Designing a minibinder for a DUF402 protein

This site on a DUF402 domain-containing protein from Nocardioides mixes strand backbone, nonpolar side chains and charges of both signs. A binder has to replace the water around them with suitable partners.

Target sequence: MSKWGGGAHWEFEGVLLGSDTHGEWIGVPAGTLHVRPGARYVAEVDSVTVLSPTAWSLPTFHAPGIWCTVYVDIASPPRWDHEGEVPVLRSVDLDLDVIRGDTGRVWVDDEDEFAAHRVSLGYPADVVRAALAECQRVHHAVASGHPPYDGSAEGWLARVRGLSPR

Starting binder, 87 residues: QERSRLRGKLRIRFFDIDDEDGIEELKEYVIDQVKYLLENYGDNGVFTEEELEELLEELEDDDLTGAELMELFFEVQKIIDEVEENQ

Backbone model:
């Protein structure tokens, strides 16, 4: 009875922008529809997400205008599935998030959710270690402004602005 | 890379393991991964066909729990990673 919603996976479209030493950059323009069974929302601002096939995190950098500037999901390493009409990126969300708010405050979210799920869903010990280690690493990097959290995502965000009318 | 078309649509999908629909979709994905391995590889230093067939039987068990699925998901990801490293 403690579930806050029916829950499902969010699905949305993105645009491959290019790559650099941090990985592949995916753009999501303002106006992009996000859907799951029973719910939907529309992106209020442009964002970019950088993907690395070995990383246990999916960092998203938002254009100004909403409550956070950085939102990093701790998740299983992303894997592309090319079997369908368009490429599909797949990852399992592992609950923990690292957030930089619009005021610059940095915090870790959903630690209690992670603690509950690691027991109820039996996360393997090495998965728990990887998720916690990545969360700690990302928290420090975001708080300290280490790349790619040093403002270098601004160039990628500029490319997303070119994709949609403002 | 030589893709001149830099902008293409793609779809992002997180598996949400909080409900039965998300669990079922993850299960179907892992089953497809095991079938792919069986179809494209024979016995090798990472697995035997018998080992993958046993995994598939576990995944297809009607009594599979969410915790069992999570264990199998990560086991299969490790297998795929090892196979790809040997390429």
């Amino acid at each position: 009875m403690s579930k806050w919603g029916g829950g499902a996976h969010w699905e949305f479209e993105g645009v491959l922008l290019g790559s650099d030493t941090h990985g592949e950059w995916i753009g999501v323009p303002a106006g992009t529809l996000h859907v799951r069974p029973g719910a939907r929302y529309v992106a209020e601002v442009d964002s970019v997400t950088v993907l690395s096939p070995t990383a246990w995190s999916l960092p998203t950098f938002h254009a100004p205008g909403i409550w956070c500037t950085v939102y990093v999901d701790i998740a299983s390493p992303p894997r592309w599935d090319h079997e369908g009409e368009v490429p599909v990126l797949r990852s399992v969300d592992l609950d923990l998030d690292v957030i930089r708010g619009d005021t610059g405050r940095v915090w870790v979210d959903d630690e209690d959710e992670f603690a509950a799920h690691r027991v109820s869903l039996g996360y393997p010990a090495d998965v728990v270690r990887a998720a916690l280690a990545e969360c700690q690493r990302v928290h420090h990097a975001v708080a300290s402004g280490h790349p790619p959290y040093d403002g270098s995502a601004e160039g990628w965000l500029a490319r997303v602005r070119g994709l949609s009318p403002r | 890379q030589e893709r001149s078309r830099l902008r293409g649509k793609l779809r992002i999908r997180f598996f949400d393991i909080d409900d039965e629909d998300g669990i079922e979709e993850l299960k179907e994905y892992v089953i497809d991964q095991v079938k792919y391995l069986l179809e494209n590889y024979g016995d090798n230093g990472v697995f035997t066909e018998e080992e993958l067939e046993e995994l598939l039987e576990e995944l297809e068990d009607d009594d599979l729990t969410g915790a069992e699925l999570m264990e199998l998901f990560f086991e299969v990801q490790k297998i795929i990673d090892e196979v790809e490293e040997n390429q």

All structures are computed, and each verdict on binding is a prediction drawn from a modelled interface. Swaps are made in the binder's current lead, the best design so far, and residues belong to the binder unless marked as target.

Problem 1. Loop residue D18 hydrogen-bonds to target H117 near target E113, and Q77 in helix 4 hydrogen-bonds to target R79. What does D18N/Q77M do?

Solution. The modelled interaction gets much weaker. No reliable bound arrangement emerges, so the contacts cannot tell us which swap is responsible.

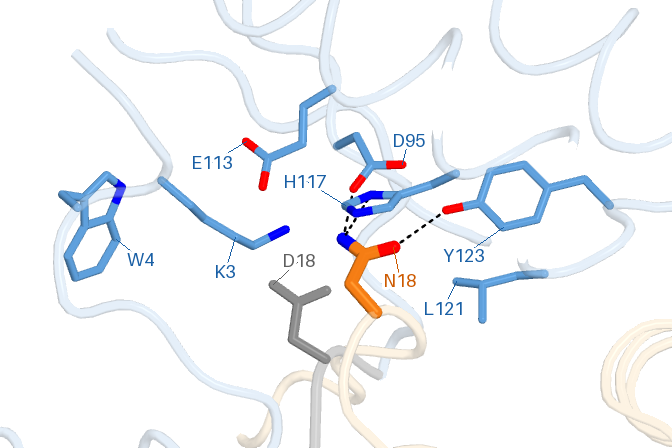
D18N is shown with target E113 and H117, with the old side chain gray, the new one orange and target residues blue. The close-ups each come from a single predicted structure, whose polar contacts are dashed; the description keeps to bonds found in a majority of the models.

Problem 2. Strand residue F14 rests against target L58 and S91, and D18 against target H117. How does F14V/D18K fare?

Solution. The modelled interaction is essentially unchanged, and the current lead stays. K18 forms salt bridges with target D93 and D95, while V14 bonds to the backbone of target W10 but leaves target L58. Better charge pairing may offset lost packing.

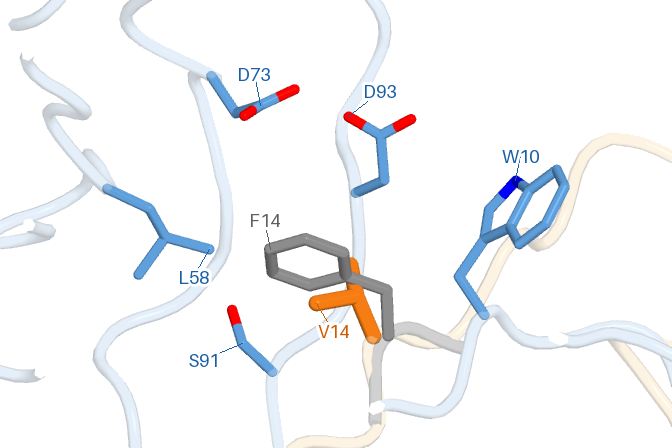
F14V is shown with target W10, L58 and D93.

Problem 3. On the strand, I12 touches target F12 and L89, and F15 touches target R90 and V92. What follows from I12F/F15Y?

Solution. A stronger modelled interaction makes this the current lead. F12 also reaches target L58, and Y15 adds hydrogen bonds to target R90 and the backbone of target D93. Fuller packing and added bonding may both contribute.

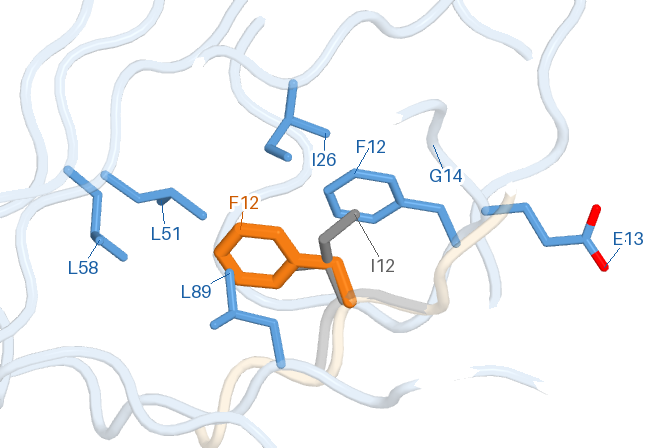
I12F is shown with target F12, L58 and L89.

Problem 4. Loop residue G8 pairs with the backbone of target L16, and Y15 lies against target R90 and V92. What about G8L/Y15S?

Solution. This pair weakens the modelled interaction. The binder sits differently, with L8 against target I26 and S15 against target H117. Losing the ring or glycine's flexibility may upset the strand pairing.

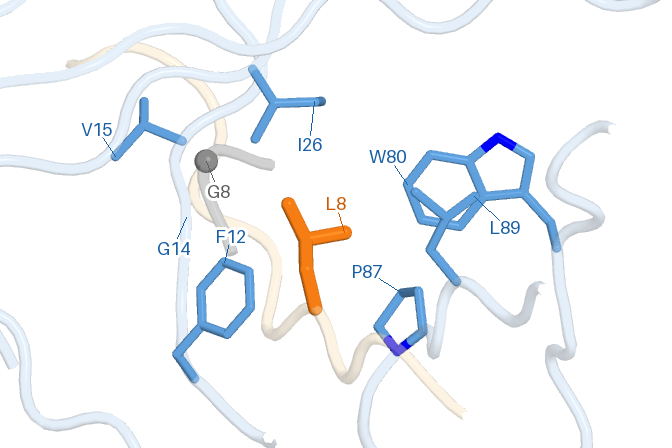
G8L is shown with target F12 and I26, with the old binder overlaid on the new pose.

Problem 5. Strand residue R13 forms a salt bridge with target E11 and lies near target R90. What does R13V do?

Solution. The modelled interaction gets much stronger, and the swap is kept. V13 retains the backbone bonds and nestles against target H9, E11 and V88. Valine suits strands, and removing the charge probably eases repulsion from target R90.

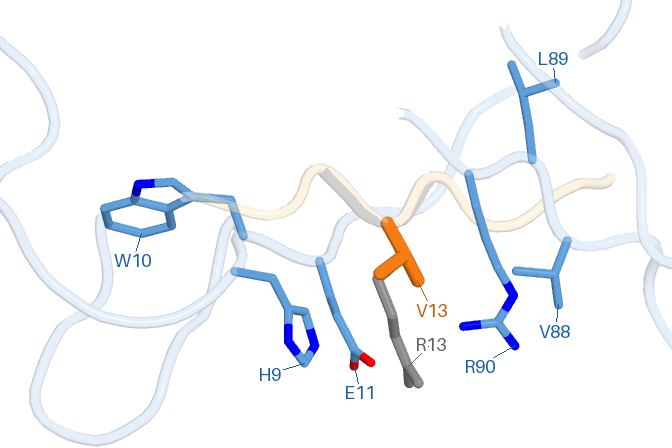
R13V is shown with target H9, E11, V88 and R90.

Problem 6. F14 touches target L58, D73, A75, S91 and D93, loop residue D16 touches target G7, and Y29 in helix 2 touches target R90. How does F14M/D16N/Y29F fare?

Solution. The result is a much weaker modelled interaction. M14 loses target A75 and S91, N16 bonds to the backbone of target G7 and A8, and F29 still meets target R90. This trial cannot separate their effects.

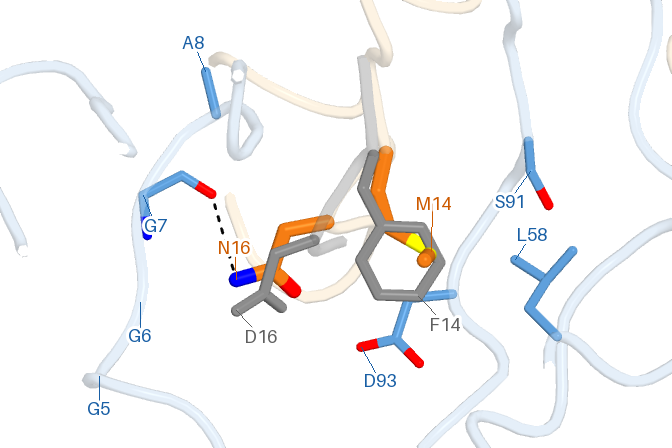
F14M and D16N are shown with target G7, A8 and L58.

Problem 7. F14 has those same neighbours, and A67 in helix 4 touches target L121. What happens with F14M/A67G?

Solution. The modelled interaction weakens. M14 loses target L58, A75 and S91, while G67 trades packing for a backbone bond to target L121. Reduced nonpolar contact or a floppier helix could be responsible.

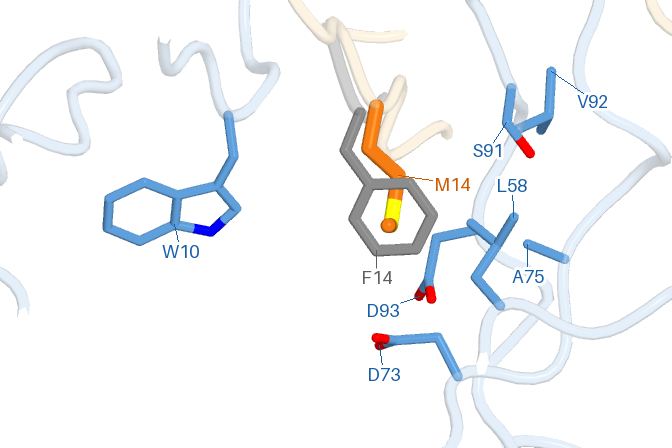
F14M is shown with target L58, D73 and A75.

Problem 8. F14 contacts target L58, while D16 and D18 lie near target acids D93 and E113, respectively. What does F14M/D16N/D18A do?

Solution. The modelled interaction holds about level, so nothing is carried forward. M14 again loses packing, N16 bonds to target G7 and A8, and A18 touches target H117. Removing two negative charges may compensate for the missing ring.

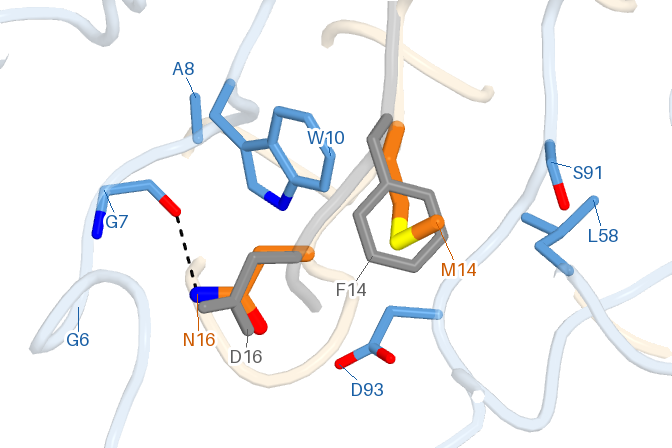
F14M and D16N are shown with target A8, L58 and D93.

Problem 9. Q33 in helix 2 only grazes target R79. How does Q33I fare?

Solution. It makes the modelled interaction much weaker. I33 finds no lasting partner, and helix 4 loses contacts, including the salt bridge from K78 to target D126. The effect may be indirect, since local contacts do not explain its size.

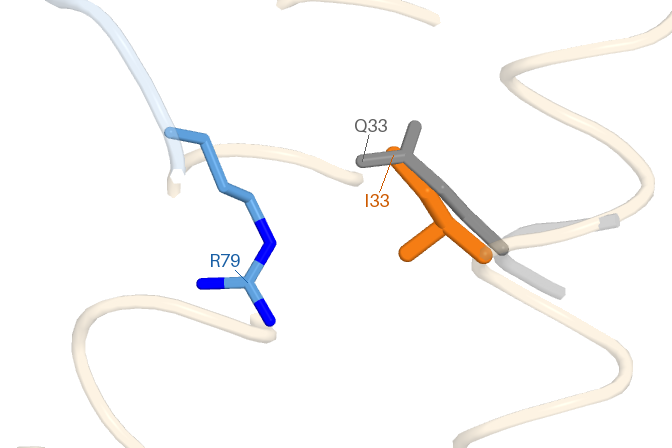
Q33I is shown with target R79.

Problem 10. Y29 leans on target R90, and D81 in helix 4 forms a salt bridge with target R79. What follows from Y29F/D81N?

Solution. The modelled interaction weakens sharply. F29 stays against target R90, N81 holds target R79 by only a hydrogen bond, and Q77 loses its bond to that arginine. Either the lost charge or the lost hydroxyl could matter.

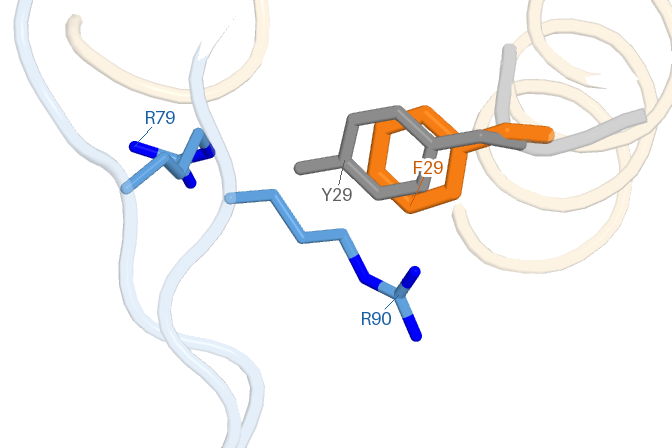
Y29F is shown with target R79 and R90.

Problem 11. Strand residue R11 forms a salt bridge with target E11 and touches target V88, while Y36 in helix 2 brushes target E83. What about R11Q/Y36R?

Solution. The modelled interaction comes out weaker. R36 gains salt bridges to target D81 and E83, but Q11 merely hydrogen-bonds to target E11 and leaves target V88. The original charge pair may be worth more than the new ones.

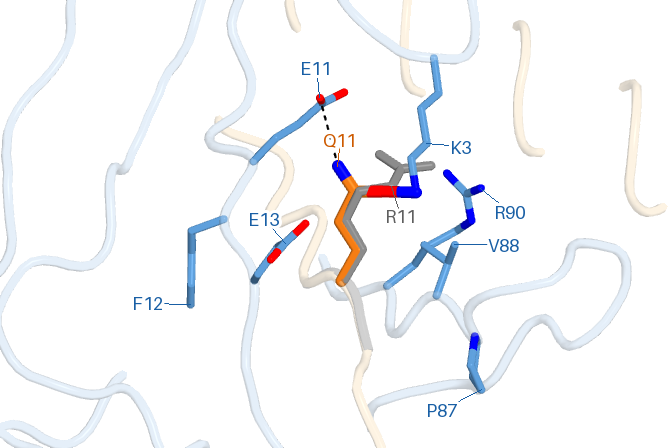
R11Q is shown with target E11 and V88.

Problem 12. E2 in helix 1 has no regular target partner, D16 touches target G7 near target D93, and E25 in helix 2 hydrogen-bonds to target H9. What does E2W/D16N/E25Q do?

Solution. Together they strengthen the modelled interaction, and all three enter the current lead. W2 makes no lasting contact, N16 touches target G6, and Q25 adds a bond to the backbone of target H9. That bond and reduced repulsion may help, though no swap is tested alone.

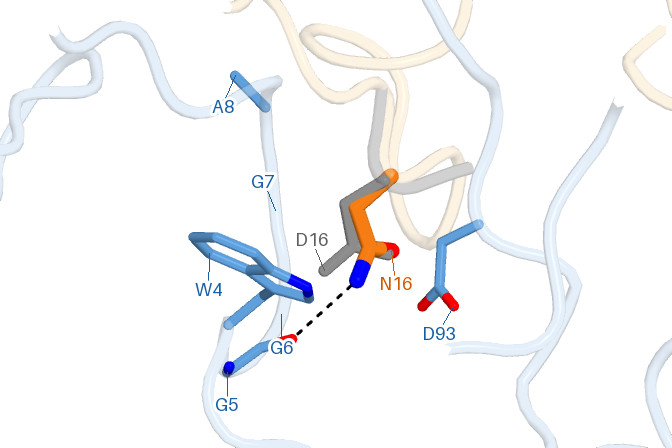
D16N is shown with target G6, G7 and D93.

Problem 13. Y29 still rests against target R90. What does Y29F do by itself?

Solution. The modelled interaction becomes much weaker. F29 keeps that contact, but L10 shifts away from target G14, L16 and W80. The hydroxyl appears important, perhaps for positioning the binder, although its own contacts do not reveal why.

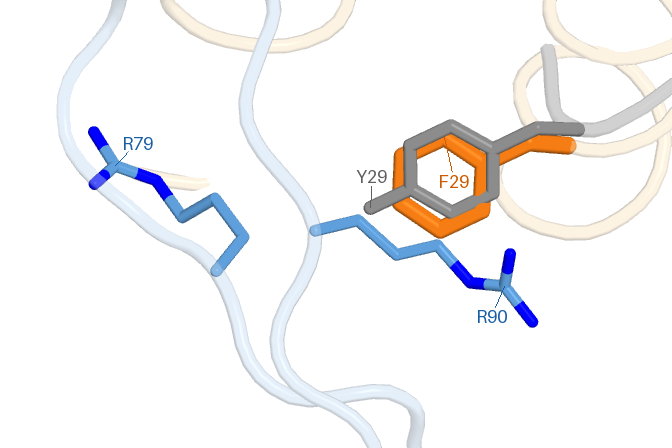
Y29F is shown with target R79 and R90.

Problem 14. G22 in helix 2 skims target G7 and A8, E57 in helix 3 has no stable target contact, and Q77 hydrogen-bonds to target R79. How does G22S/E57A/Q77N fare?

Solution. A far weaker modelled interaction results. S22 touches target A8, A57 remains unengaged, and N77 still bonds to target R79. Nearby, F73 and F74 lose target S76 and P124, respectively, suggesting that helix 4 sits less well.

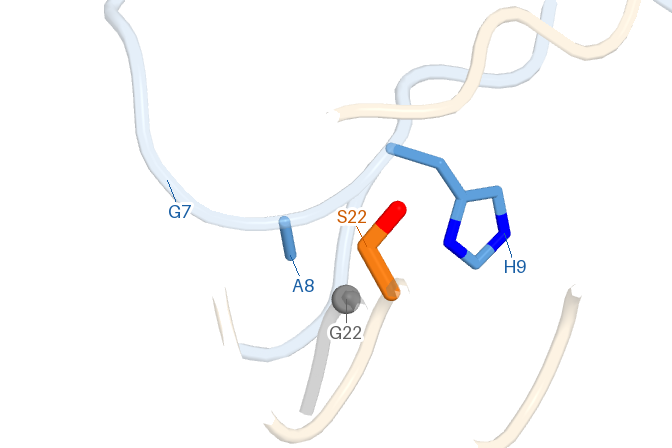
G22S is shown with target G7, A8 and H9.

Problem 15. Q77 offers a hydrogen bond to target R79. What happens with Q77N alone?

Solution. This swap is enough to weaken the modelled interaction greatly. N77 bonds to and presses against target R79, but L10 loses target L16 and D18 loses its bond to target H117. The shorter side chain may reach its partner at the expense of fit elsewhere.

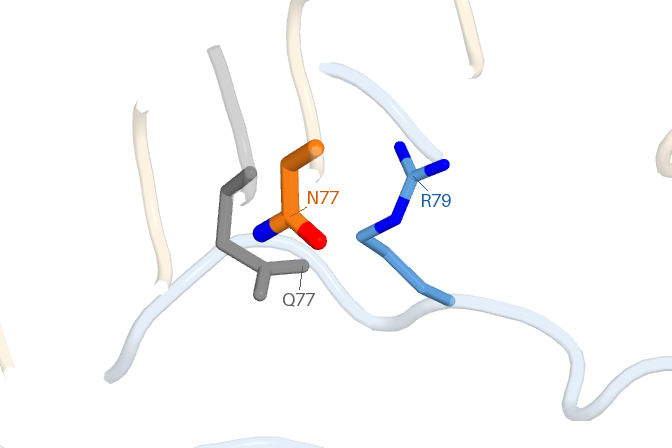
Q77N is shown with target R79.

Problem 16. Y29 touches target R90, and D81 pairs with target R79. What does Y29F/D81N do now that the current lead carries E2W/D16N/E25Q?

Solution. Again the modelled interaction gets much weaker. F29 touches target D81 and R90, and N81 replaces the salt bridge with a hydrogen bond. Since Y29F alone is so costly, the share due to D81N remains unknown.

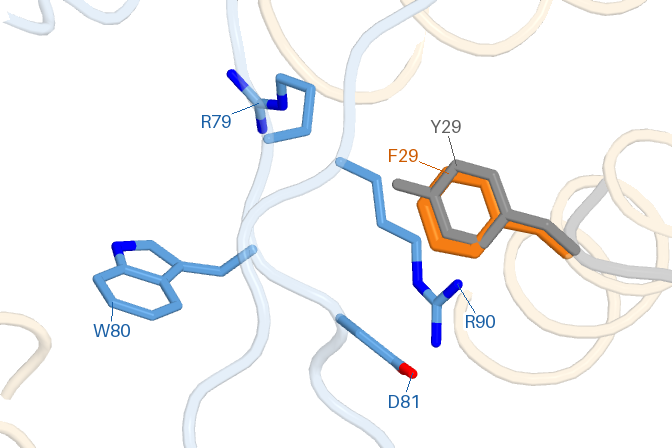
Y29F is shown with target R79, D81 and R90.

The best design comes from trial 12 and carries E2W/I12F/R13V/F15Y/D16N/E25Q. Its modelled interaction is much stronger than the starting binder's, and its interface is predicted with confidence.

Final sequence: QWRSRLRGKLRFVFYNIDDEDGIEQLKEYVIDQVKYLLENYGDNGVFTEEELEELLEELEDDDLTGAELMELFFEVQKIIDEVEENQ

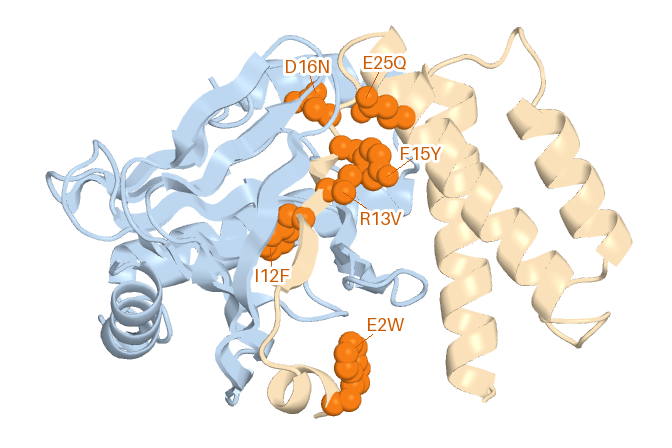
The final complex is shown with the target pale blue, the binder pale orange and side chains that differ from the start as orange spheres.

The predictions favor a binder whose residues 8 to 15 pair with the target's backbone. Large nonpolar side chains at 10, 12 and 14 cover the patch around target I26, L58 and L89. Arginine at 11 pairs with target E11, and tyrosine at 15 bonds to target R90. The clearest single gain is valine in place of arginine at 13, beside target R90. Neutral amides at 16 and 25 suit the target loop from G6 to H9, though they are supported only as part of a group.

On the helices, the models favor tyrosine at 29 and glutamine at 33 and 77. They also place F73 and F74 against target V92 and W56, respectively, acids at 81 and 84 against target R79, and K78 against target D126. They argue against removing the hydroxyl at 29, putting isoleucine at 33 or shortening 77 and, less directly, against giving up the rings at 14 and 15 or the charge at 11.